The starting design is an antibody Fv set against CutA, a divalent-cation tolerance protein from Enterobacterales.

Target: MSDRPVCDVVVILCTAPDESCAQRLAKLLLEMQLAACVTLLPGAQSLYYWEGRLEQQTEVQMLIKSDISHQQALLAHLKHHHPYETPELLVLPVVGGDSDYLTWLNASLR

Starting design: VH: QVQLVQSGAEVKKPGASVKVSCKAFGYTLTLRYMHWVRQAPGQGLEWVGWINPYSGYTNYAQKFQGRVTMTRDTSISTAYMELSRLRSDDTAVYYCARNAGRRRVLYIWGQGTMVTVSS VL: DIQMTQSPSSVSASVGDRVTIACRASESTYNYVNWYQQRPGKAPQLLIYATDKLQSGVPSRFSGSGSGTDFTLTINSLQPEDFATYYCQQEYDGKLTFGGGTKLEIK

Here is the predicted structure of the unmutated complex.
């Protein structure tokens, strides 16, 4: 059991400017079967310097569950449809998880 | 100082193609998308599309899909817009423009390139 | 599918007047409507971004407001240099759309 290959599951972090945008992007990814699940966390505060100025924005944090084989297409479509020119698109490898959940996740992707 | 400098005016016949250039100064071309916007004489602004100069990926307004091609040459910091199968209603000033923020907000504009399509 | 309905298409006003220009978006883009000024023979210039934020160097007589789908540009105490054409703009699904423009003419 311990030597079974971990499926190549990833979580992609992406922020959206509001909930309606986040829901639109989530729906696109799910309909294309590029993501198995998208969790939306409203009320995020993003602070960063942009051209020397400290910016603060209220955003929606997206947690997008997918795998390595769909990752390239997912990132490309997400970036294409995103209102930001340089959106947050960070890939976090999943190092382990519940086998039933990971199996469902992989089966949900095309 | 950030600046966008466009190629000179063009006169074309219907059915021809035109390729307008936009040279970027004062920043690295690949760090920001390049947008193209046109304006027919006496008319409003019309977005044509954008290119991501890093990847070469493009997004075009539906009206121009199939007739416009946006490219770039990063070695000379230049973006291009080519419009094919020209017709008289393509007569316009064509602008390149770049944002200065995260959203698609057009802060830096080129001087414009007049393209005239006539017999 | 993207539409920006801008009104009026033109307005005549005198130096010192207050003018309000309206823009209605077909999709909600809360805080992301931008306004541009274009003087005759010149490229557009950004005036206001994110609905109500003034671009650097823009006089305080310009202001923007709005929410949901309805947005306005207000110019207090018009100056001779303000007679120009004004455009609103939004982004939706990676594409940009401009309003039809409002030409501000001297009365």
């Amino acid at each position: 059991m311990s030597d079974r290959p971990v499926c190549d599951v990833v979580v992609i972090l992406c922020t959206a400017p509001d909930e309606s945008c986040a829901q639109r992007l989530a729906k696109l990814l799910l309909e294309m079967q590029l993501a198995a699940c998208v969790t939306l966390l409203p009320g995020a505060q993003s602070l960063y310097y942009w051209e020397g100025r400290l910016e603060q924005q209220t955003e929606v944090q997206m947690l997008i569950k997918s795998d390595i084989s769909h990752q390239q297409a997912l990132l490309a479509h997400l970036k294409h449809h995103h209102p930001y020119e340089t959106p947050e698109l960070l890939v976090l490898p999943v190092v382990g998880g519940d086998s039933d959940y990971l199996t469902w996740l992989n089966a949900s992707l095309r | 100082q950030v600046q966008l400098v466009q190629s000179g005016a063009e006169v074309k016949k219907p059915g021809a193609s035109v390729k307008v250039s936009c040279k970027a100064f004062g920043y690295t071309l690949t760090l920001r998308y390049m947008h193209w916007v046109r304006q027919a004489p006496g008319q409003g602004l019309e977005w044509v599309g954008w290119i991501n100069p890093y990847s070469g990926y493009t997004n075009y307004a539906q009206k121009f899909q199939g007739r416009v091609t946006m490219t770039r040459d990063t070695s000379i910091s230049t973006a291009y817009m080519e419009l094919s199968r020209l017709r008289s209603d393509d007569t316009a000033v064509y602008y390149c423009a770049r944002n200065a923020g995260r959203r698609r907000v057009l802060y830096i504009w080129g001087q414009g390139t007049m393209v005239t399509v006539s017999s | 599918d993207i539409q920006m309905t801008q009104s009026p298409s033109s307005v005549s006003a005198s130096v010192g007047d207050r003018v309000t220009i309206a823009c209605r978006a077909s999709e909600s883009t809360y805080n992301y409507v931008n306004w541009y000024q274009q003087r005759p023979g010149k490229a557009p210039q950004l005036l206001i971004y994110a609905t109500d934020k003034l671009q650097s160097g823009v006089p305080s007589r310009f202001s923007g407001s709005g929410s949901g789908t309805d947005f306005t540009l207000t110019i207090n105490s018009l100056q001779p240099e303000d007679f120009a054409t004004y455009y609103c703009q939004q982004e939706y699904d990676g594409k940009l759309t401009f309003g039809g423009g409002t030409k501000l003419e001297i009365k």

Binder residues carry H: (heavy chain) or L: (light chain), target residues have no prefix, and numbering is sequential along each chain. CDR-H3 lies along the target loop from His82 to Glu85 and reaches Tyr48, Trp50 and Glu59. CDR-H1 meets Trp50, Glu51 and Glu85, CDR-H2 meets His80, and CDR-L3 rests against Arg24, His81 and Pro83. All structures here are computed, so every binding effect is a prediction rather than a measurement.

## Step 1: H:Ala100 and L:Asp93

The mutations are H:p.Ala100Val/L:p.Asp93Thr. The alanine's backbone hydrogen-bonds to Trp50, while the aspartate pairs with Arg24 and bonds to His81. After both changes, the binder is predicted to bind more loosely. No reliable pose emerges; losing the salt bridge may matter, but neither mutation is tested alone.

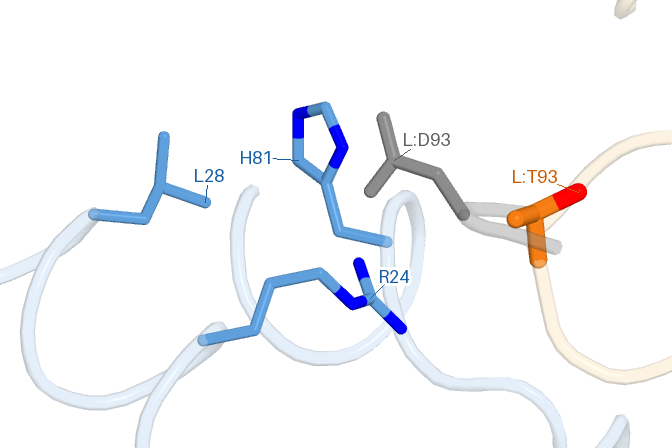
L:p.Asp93Thr near Arg24, Leu28 and His81, with the old side chain gray, the new one orange and target residues blue. These views use one predicted model apiece and draw its polar contacts as dashes; the text follows the consensus of the predictions, so the two can differ.

## Step 2: L:Tyr32

L:p.Tyr32Phe removes the hydroxyl from a residue with no stable target contact. In this model, the mutation appears to leave the binder worse at binding. Its placement becomes uncertain, and the contacts do not explain why.

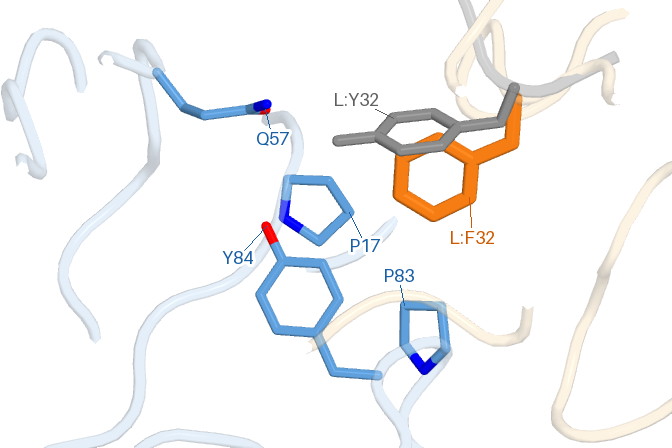
L:p.Tyr32Phe near Pro17, Gln57, Pro83 and Tyr84.

## Step 3: H:Arg32

H:p.Arg32Gly deletes a side chain that lies against Trp50 and forms a salt bridge with Glu51. The predicted consequence is weakened binding. The variant has no dependable pose, plausibly because glycine supplies neither interaction and loosens the loop.

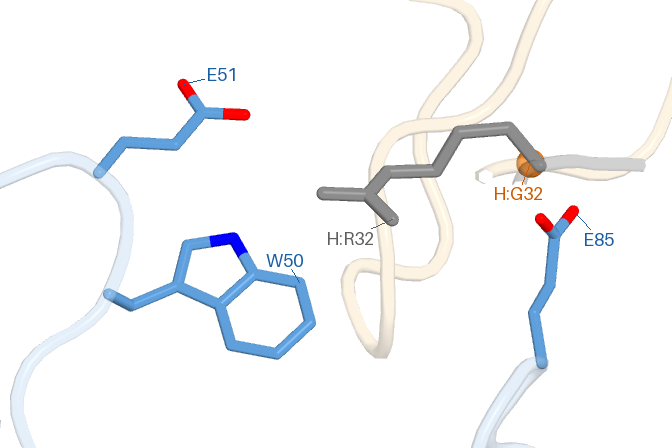
H:p.Arg32Gly overlaid on the earlier pose, near Trp50, Glu51 and Glu85.

## Step 4: H:Arg104 and L:Tyr32

In H:p.Arg104Tyr/L:p.Tyr32Asp, only the outgoing arginine has steady contacts, bonding to the backbone of His82, Pro83 and Tyr84 and leaning on Glu85. After these mutations, the binder is expected to hold more loosely. The pose is unresolved, but a tyrosine probably cannot reproduce arginine's spread of hydrogen bonds.

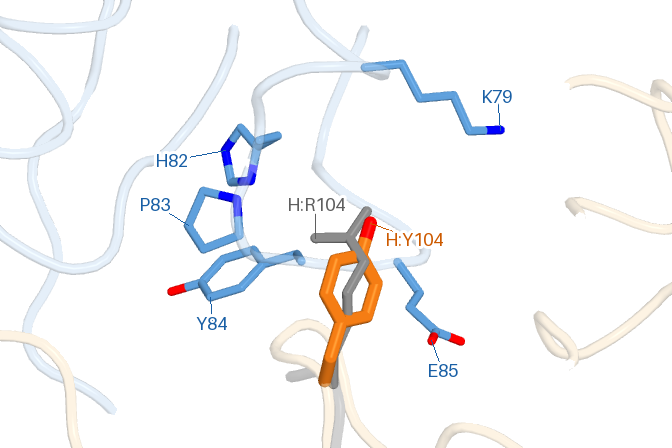
H:p.Arg104Tyr overlaid on the earlier pose, near His82 through Glu85.

## Step 5: H:Tyr57

H:p.Tyr57Asp replaces a tyrosine hydrogen-bonded to His80. In this model, the binder appears better at binding, and the variant becomes the working design. Aspartate keeps the bond and H:Trp50 now meets His80, although H:Arg104 loses its bond to Pro83. The shorter side chain may let CDR-H2 settle closer to the histidine.

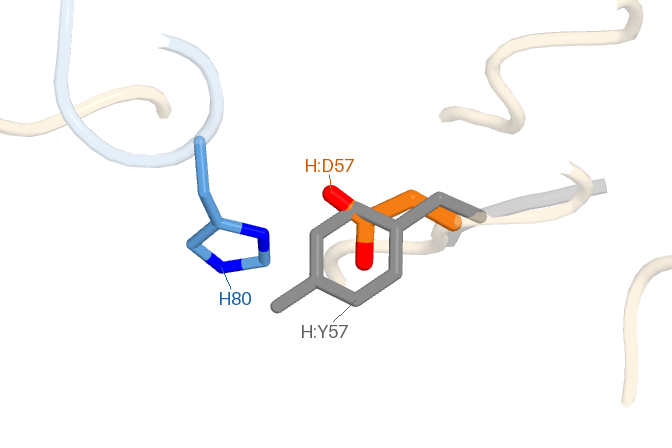
H:p.Tyr57Asp beside His80.

## Step 6: H:Arg104

H:p.Arg104Lys exchanges an arginine that now bonds to the His82 backbone and rests on Glu85. The expected consequence is strengthened binding, and the mutation is kept. Lysine bonds to the backbone of both His82 and Tyr84 and stays against Glu85, while L:Tyr30 gains contact with Pro83. A compact ammonium group may fit these backbone carbonyls better than a broad guanidinium.

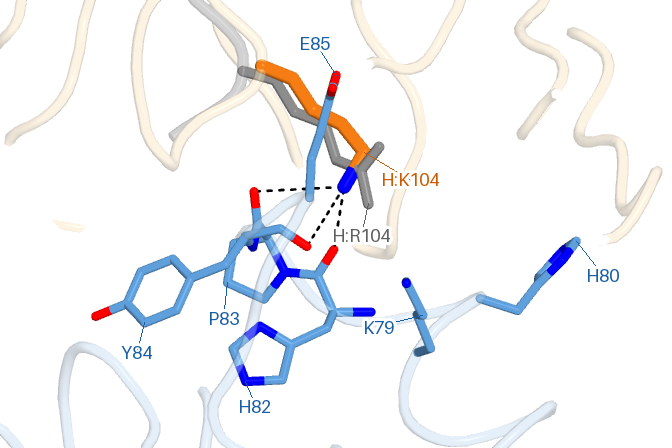
H:p.Arg104Lys near His82, Tyr84 and Glu85.

## Step 7: H:Arg103 and L:Tyr30

H:p.Arg103Ser/L:p.Tyr30Met replaces an arginine lying on Pro17 and Tyr84, and a tyrosine that touches Pro17, Asp18, Cys21 and Pro83 and bonds to Arg24. After this pair, the binder is predicted to bind far more loosely. No credible pose remains, perhaps because both chains lose their fit around Pro17 at once.

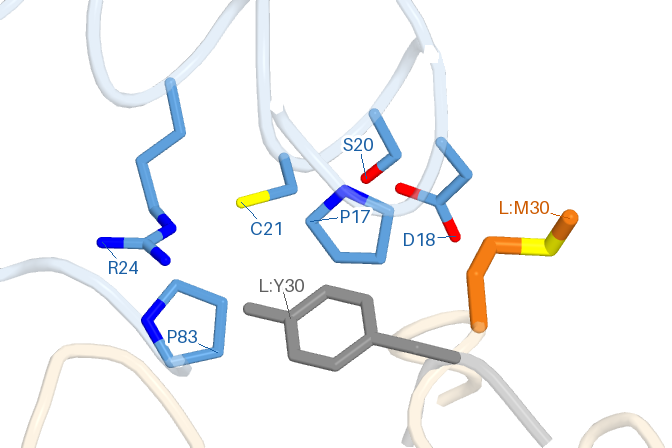
L:p.Tyr30Met overlaid on the earlier pose, near Pro17, Asp18, Arg24 and Pro83.

## Step 8: H:Ala100 and H:Arg102

The mutations are H:p.Ala100Tyr/H:p.Arg102Trp. The alanine's backbone bonds to Trp50; the arginine lies among Tyr48, Trp50 and Tyr84, bonds to Tyr48 and the Glu85 backbone, and pairs with Glu59. In this model, the binder appears much worse at binding. The tyrosine reaches Arg53, and the tryptophan keeps several contacts and adds Thr86, but the Glu59 salt bridge, Tyr84 packing and Trp50 hydrogen bond disappear. Aromatic bulk seems a poor substitute for them.

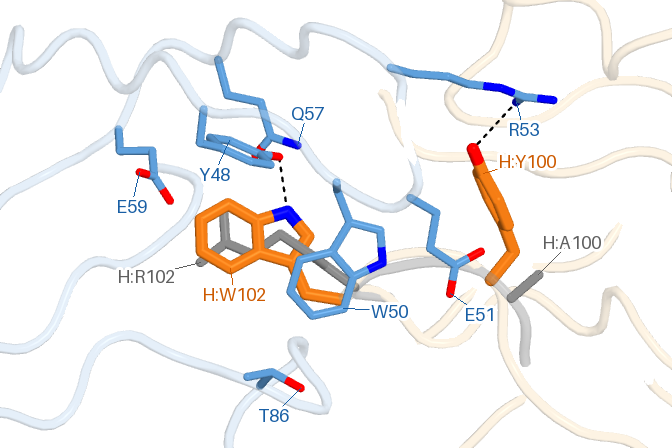
H:p.Ala100Tyr/H:p.Arg102Trp near Tyr48, Trp50, Arg53 and Glu59.

## Step 9: H:Ala100 and L:Tyr30

H:p.Ala100Thr/L:p.Tyr30Ser alters the alanine bonded to Trp50 and the tyrosine spanning Pro17, Asp18, Cys21, Arg24 and Pro83. The computed consequence is strengthened binding, and both mutations join the working design. Threonine retains the backbone bond and adds a hydrogen bond to Glu51, while serine only grazes Asp18. The threonine hydroxyl, which valine lacks, may explain the gain, though the two mutations cannot be credited separately.

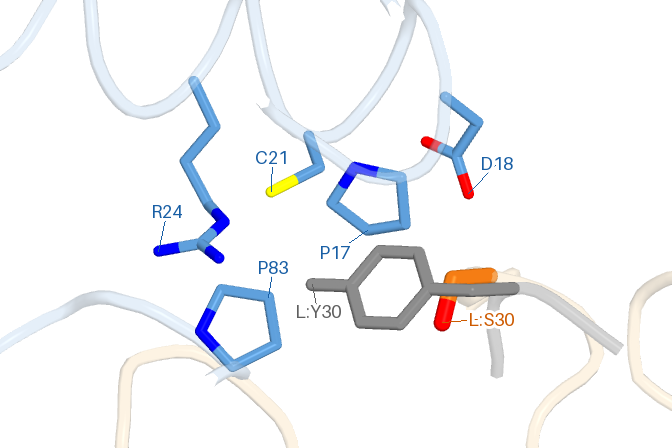
L:p.Tyr30Ser near Pro17, Asp18, Arg24 and Pro83.

## Step 10: H:Tyr33 and L:Asp93

H:p.Tyr33Gly/L:p.Asp93Phe removes a ring resting on Lys79 and Glu85 and a carboxylate engaging Arg24 and His81. After these mutations, modelled binding is looser. Glycine keeps the backbone bond to Glu85, and phenylalanine lies against Arg24, Leu28 and His81 without polar bonds. H:Trp50 and H:Asp57 leave His80 for Glu85 and Lys79, respectively. The new contacts apparently fail to repay those lost.

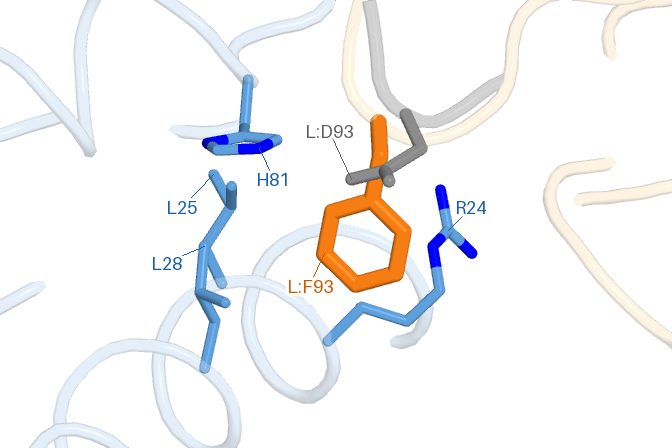
L:p.Asp93Phe near Arg24, Leu28 and His81.

## Step 11: H:Tyr33

H:p.Tyr33Asp swaps the ring against Lys79 and Glu85 for an acid. In this model, the swap appears to leave the binder worse at binding. The backbone bond survives, but the carboxylate sits close to Glu85, suggesting charge repulsion. H:His35 also loses its bond to Glu85, and H:Thr100 its bond to Glu51.

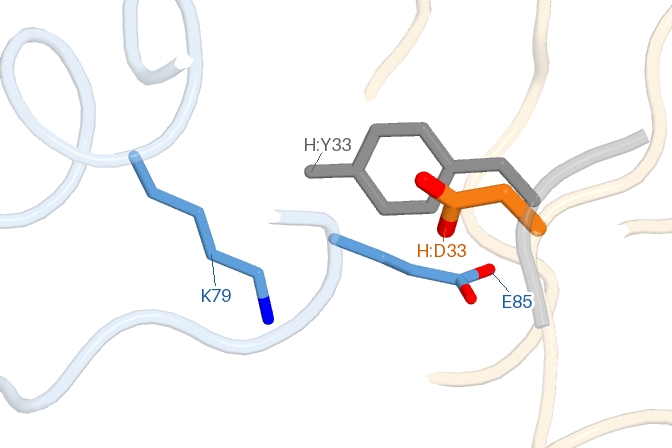
H:p.Tyr33Asp beside Lys79 and Glu85.

## Step 12: L:Tyr32 and L:Glu91

L:p.Tyr32Phe/L:p.Glu91Thr changes a tyrosine without lasting contacts and a glutamate resting on Pro83. The predicted consequence is weakened binding. Phenylalanine meets Pro17, Pro83 and Tyr84, but threonine scarcely reaches Pro83, and H:Arg103 leaves Pro17. Disturbed packing around these prolines may outweigh new CDR-H2 bonds to His80.

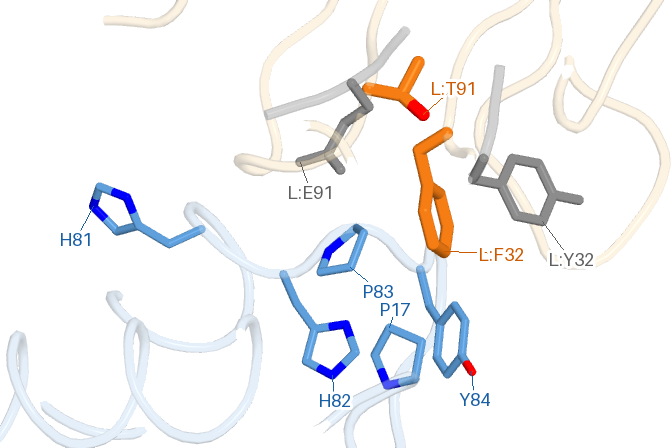
L:p.Tyr32Phe/L:p.Glu91Thr near Pro17, Pro83 and Tyr84.

## Step 13: H:Leu29

H:p.Leu29Phe enlarges a residue with no consistent target contact. After this mutation, the binder is expected to bind as before, and the working design keeps leucine. Phenylalanine also stays out of the interface, which probably explains the tolerance.

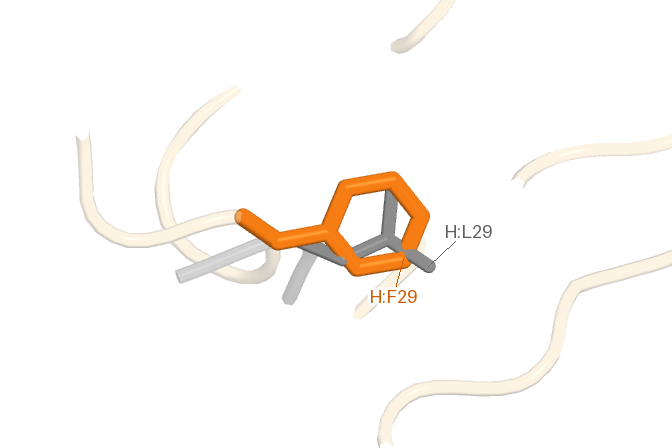
H:p.Leu29Phe, with no target residue near enough to draw.

## Step 14: L:Glu91

L:p.Glu91Thr, now alone, shortens the side chain lying on Pro83. In this model, the binder appears far worse at binding. Threonine again only brushes Pro83, and H:Arg103 loses both Pro17 and Tyr84, so the glutamate may help position CDR-H3. Comparison with step 12 suggests that L:Phe32 softens this loss.

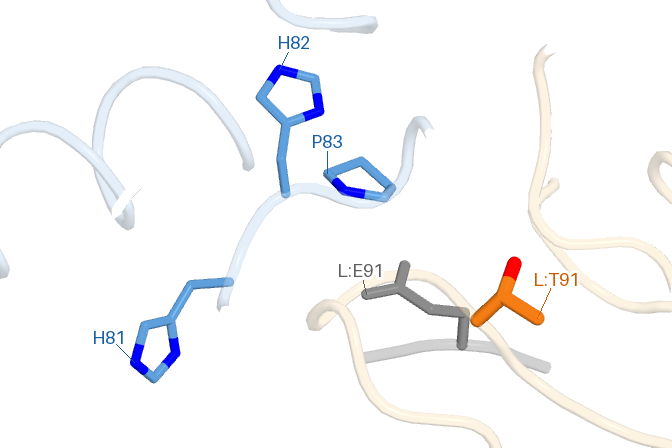
L:p.Glu91Thr near His81, His82 and Pro83.

## Step 15: H:Asn52 and L:Lys95

H:p.Asn52Asp/L:p.Lys95Leu replaces an asparagine just within reach of Lys79 and a lysine with no regular target partner. The expected consequence is preserved binding, and neither mutation is kept. Aspartate forms a salt bridge with Lys79, while leucine remains unengaged. The bridge may only repay the cost of stripping water from its charges.

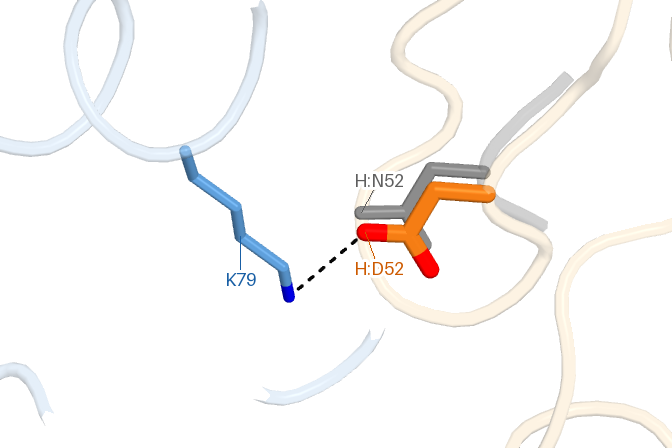
H:p.Asn52Asp beside Lys79.

## Step 16: H:Tyr33

H:p.Tyr33Arg puts a positive charge where the ring meets Lys79 and Glu85. After this mutation, the binder is predicted to bind much more loosely. No trustworthy pose is found, so repulsion from Lys79 is conjecture. With aspartate also disfavored, the site seems to prefer a neutral ring.

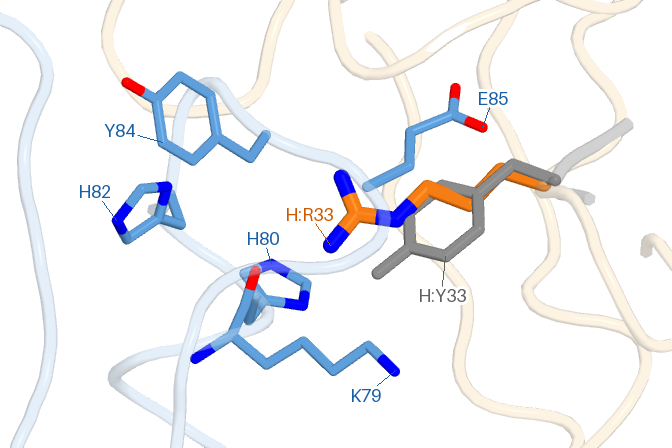
H:p.Tyr33Arg overlaid on the earlier pose, near Lys79 and Glu85.

## Step 17: H:Asp57 and L:Gly94

H:p.Asp57Leu/L:p.Gly94Ser alters the aspartate bonded to His80 and a glycine skimming His80, His81 and His82. In this model, the pair appears to leave the binder far worse at binding. The pose is uncertain; leucine's side chain cannot hydrogen-bond and serine may crowd the histidines, so either could be responsible.

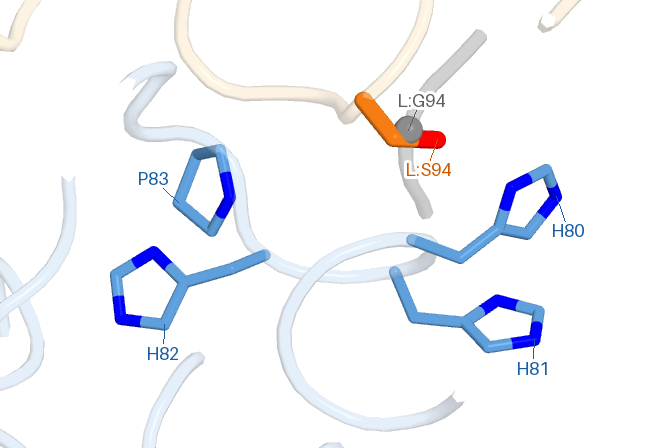
L:p.Gly94Ser near His80 through Pro83.

## Step 18: H:Asn52 and L:Tyr92

H:p.Asn52Tyr/L:p.Tyr92Trp enlarges the asparagine grazing Lys79 and the tyrosine lying against Arg24. The computed consequence is greatly weakened binding. Either larger side chain might crowd the interface, but without a reliable pose the cause stays open.

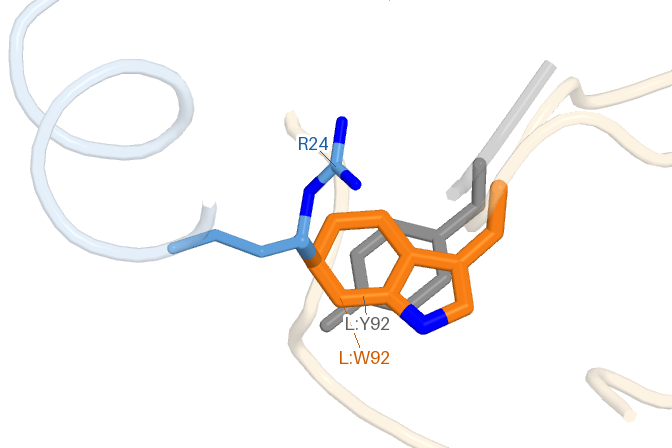
L:p.Tyr92Trp beside Arg24.

## The resulting design

The best design overall is that of step 9, carrying H:p.Tyr57Asp/H:p.Ala100Thr/H:p.Arg104Lys/L:p.Tyr30Ser. It is predicted to bind far better than the start, with moderate confidence in its interface.

Final design: VH: QVQLVQSGAEVKKPGASVKVSCKAFGYTLTLRYMHWVRQAPGQGLEWVGWINPYSGDTNYAQKFQGRVTMTRDTSISTAYMELSRLRSDDTAVYYCARNTGRRKVLYIWGQGTMVTVSS VL: DIQMTQSPSSVSASVGDRVTIACRASESTSNYVNWYQQRPGKAPQLLIYATDKLQSGVPSRFSGSGSGTDFTLTINSLQPEDFATYYCQQEYDGKLTFGGGTKLEIK

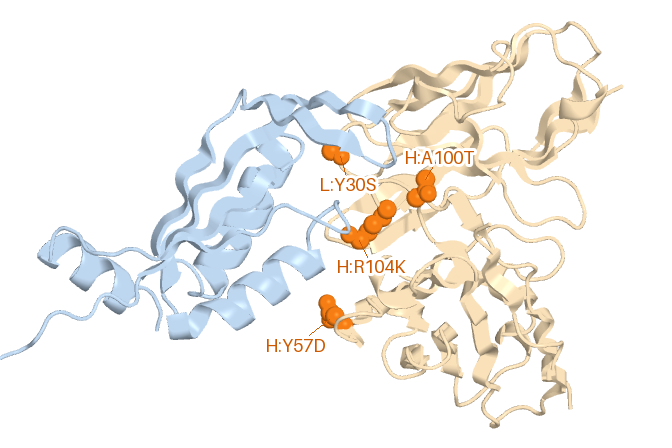
The final complex, with the target pale blue, the binder pale orange and side chains that differ from the start as orange spheres.

The predictions favor a basic CDR-H3, with H:Arg102 reaching past aromatic rings to Glu59, H:Arg103 against Pro17 and Tyr84, and H:Lys104 bonded to the target backbone. Around it, single mutations support a positive H:Arg32 at Glu51, a neutral aromatic H:Tyr33 by Lys79 and Glu85, a short polar H:Asp57 at His80, and the reach of L:Glu91 to Pro83. The case for the two CDR-H3 arginines, a small hydroxyl-bearing H:Thr100 and an acidic L:Asp93 at Arg24 rests on contacts and paired mutations only.

The modelled outcomes argue against a charge in place of H:Tyr33, against shortening H:Arg32 or L:Glu91, and, less directly, against trading salt bridges and hydrogen bonds for aromatic or hydrophobic bulk.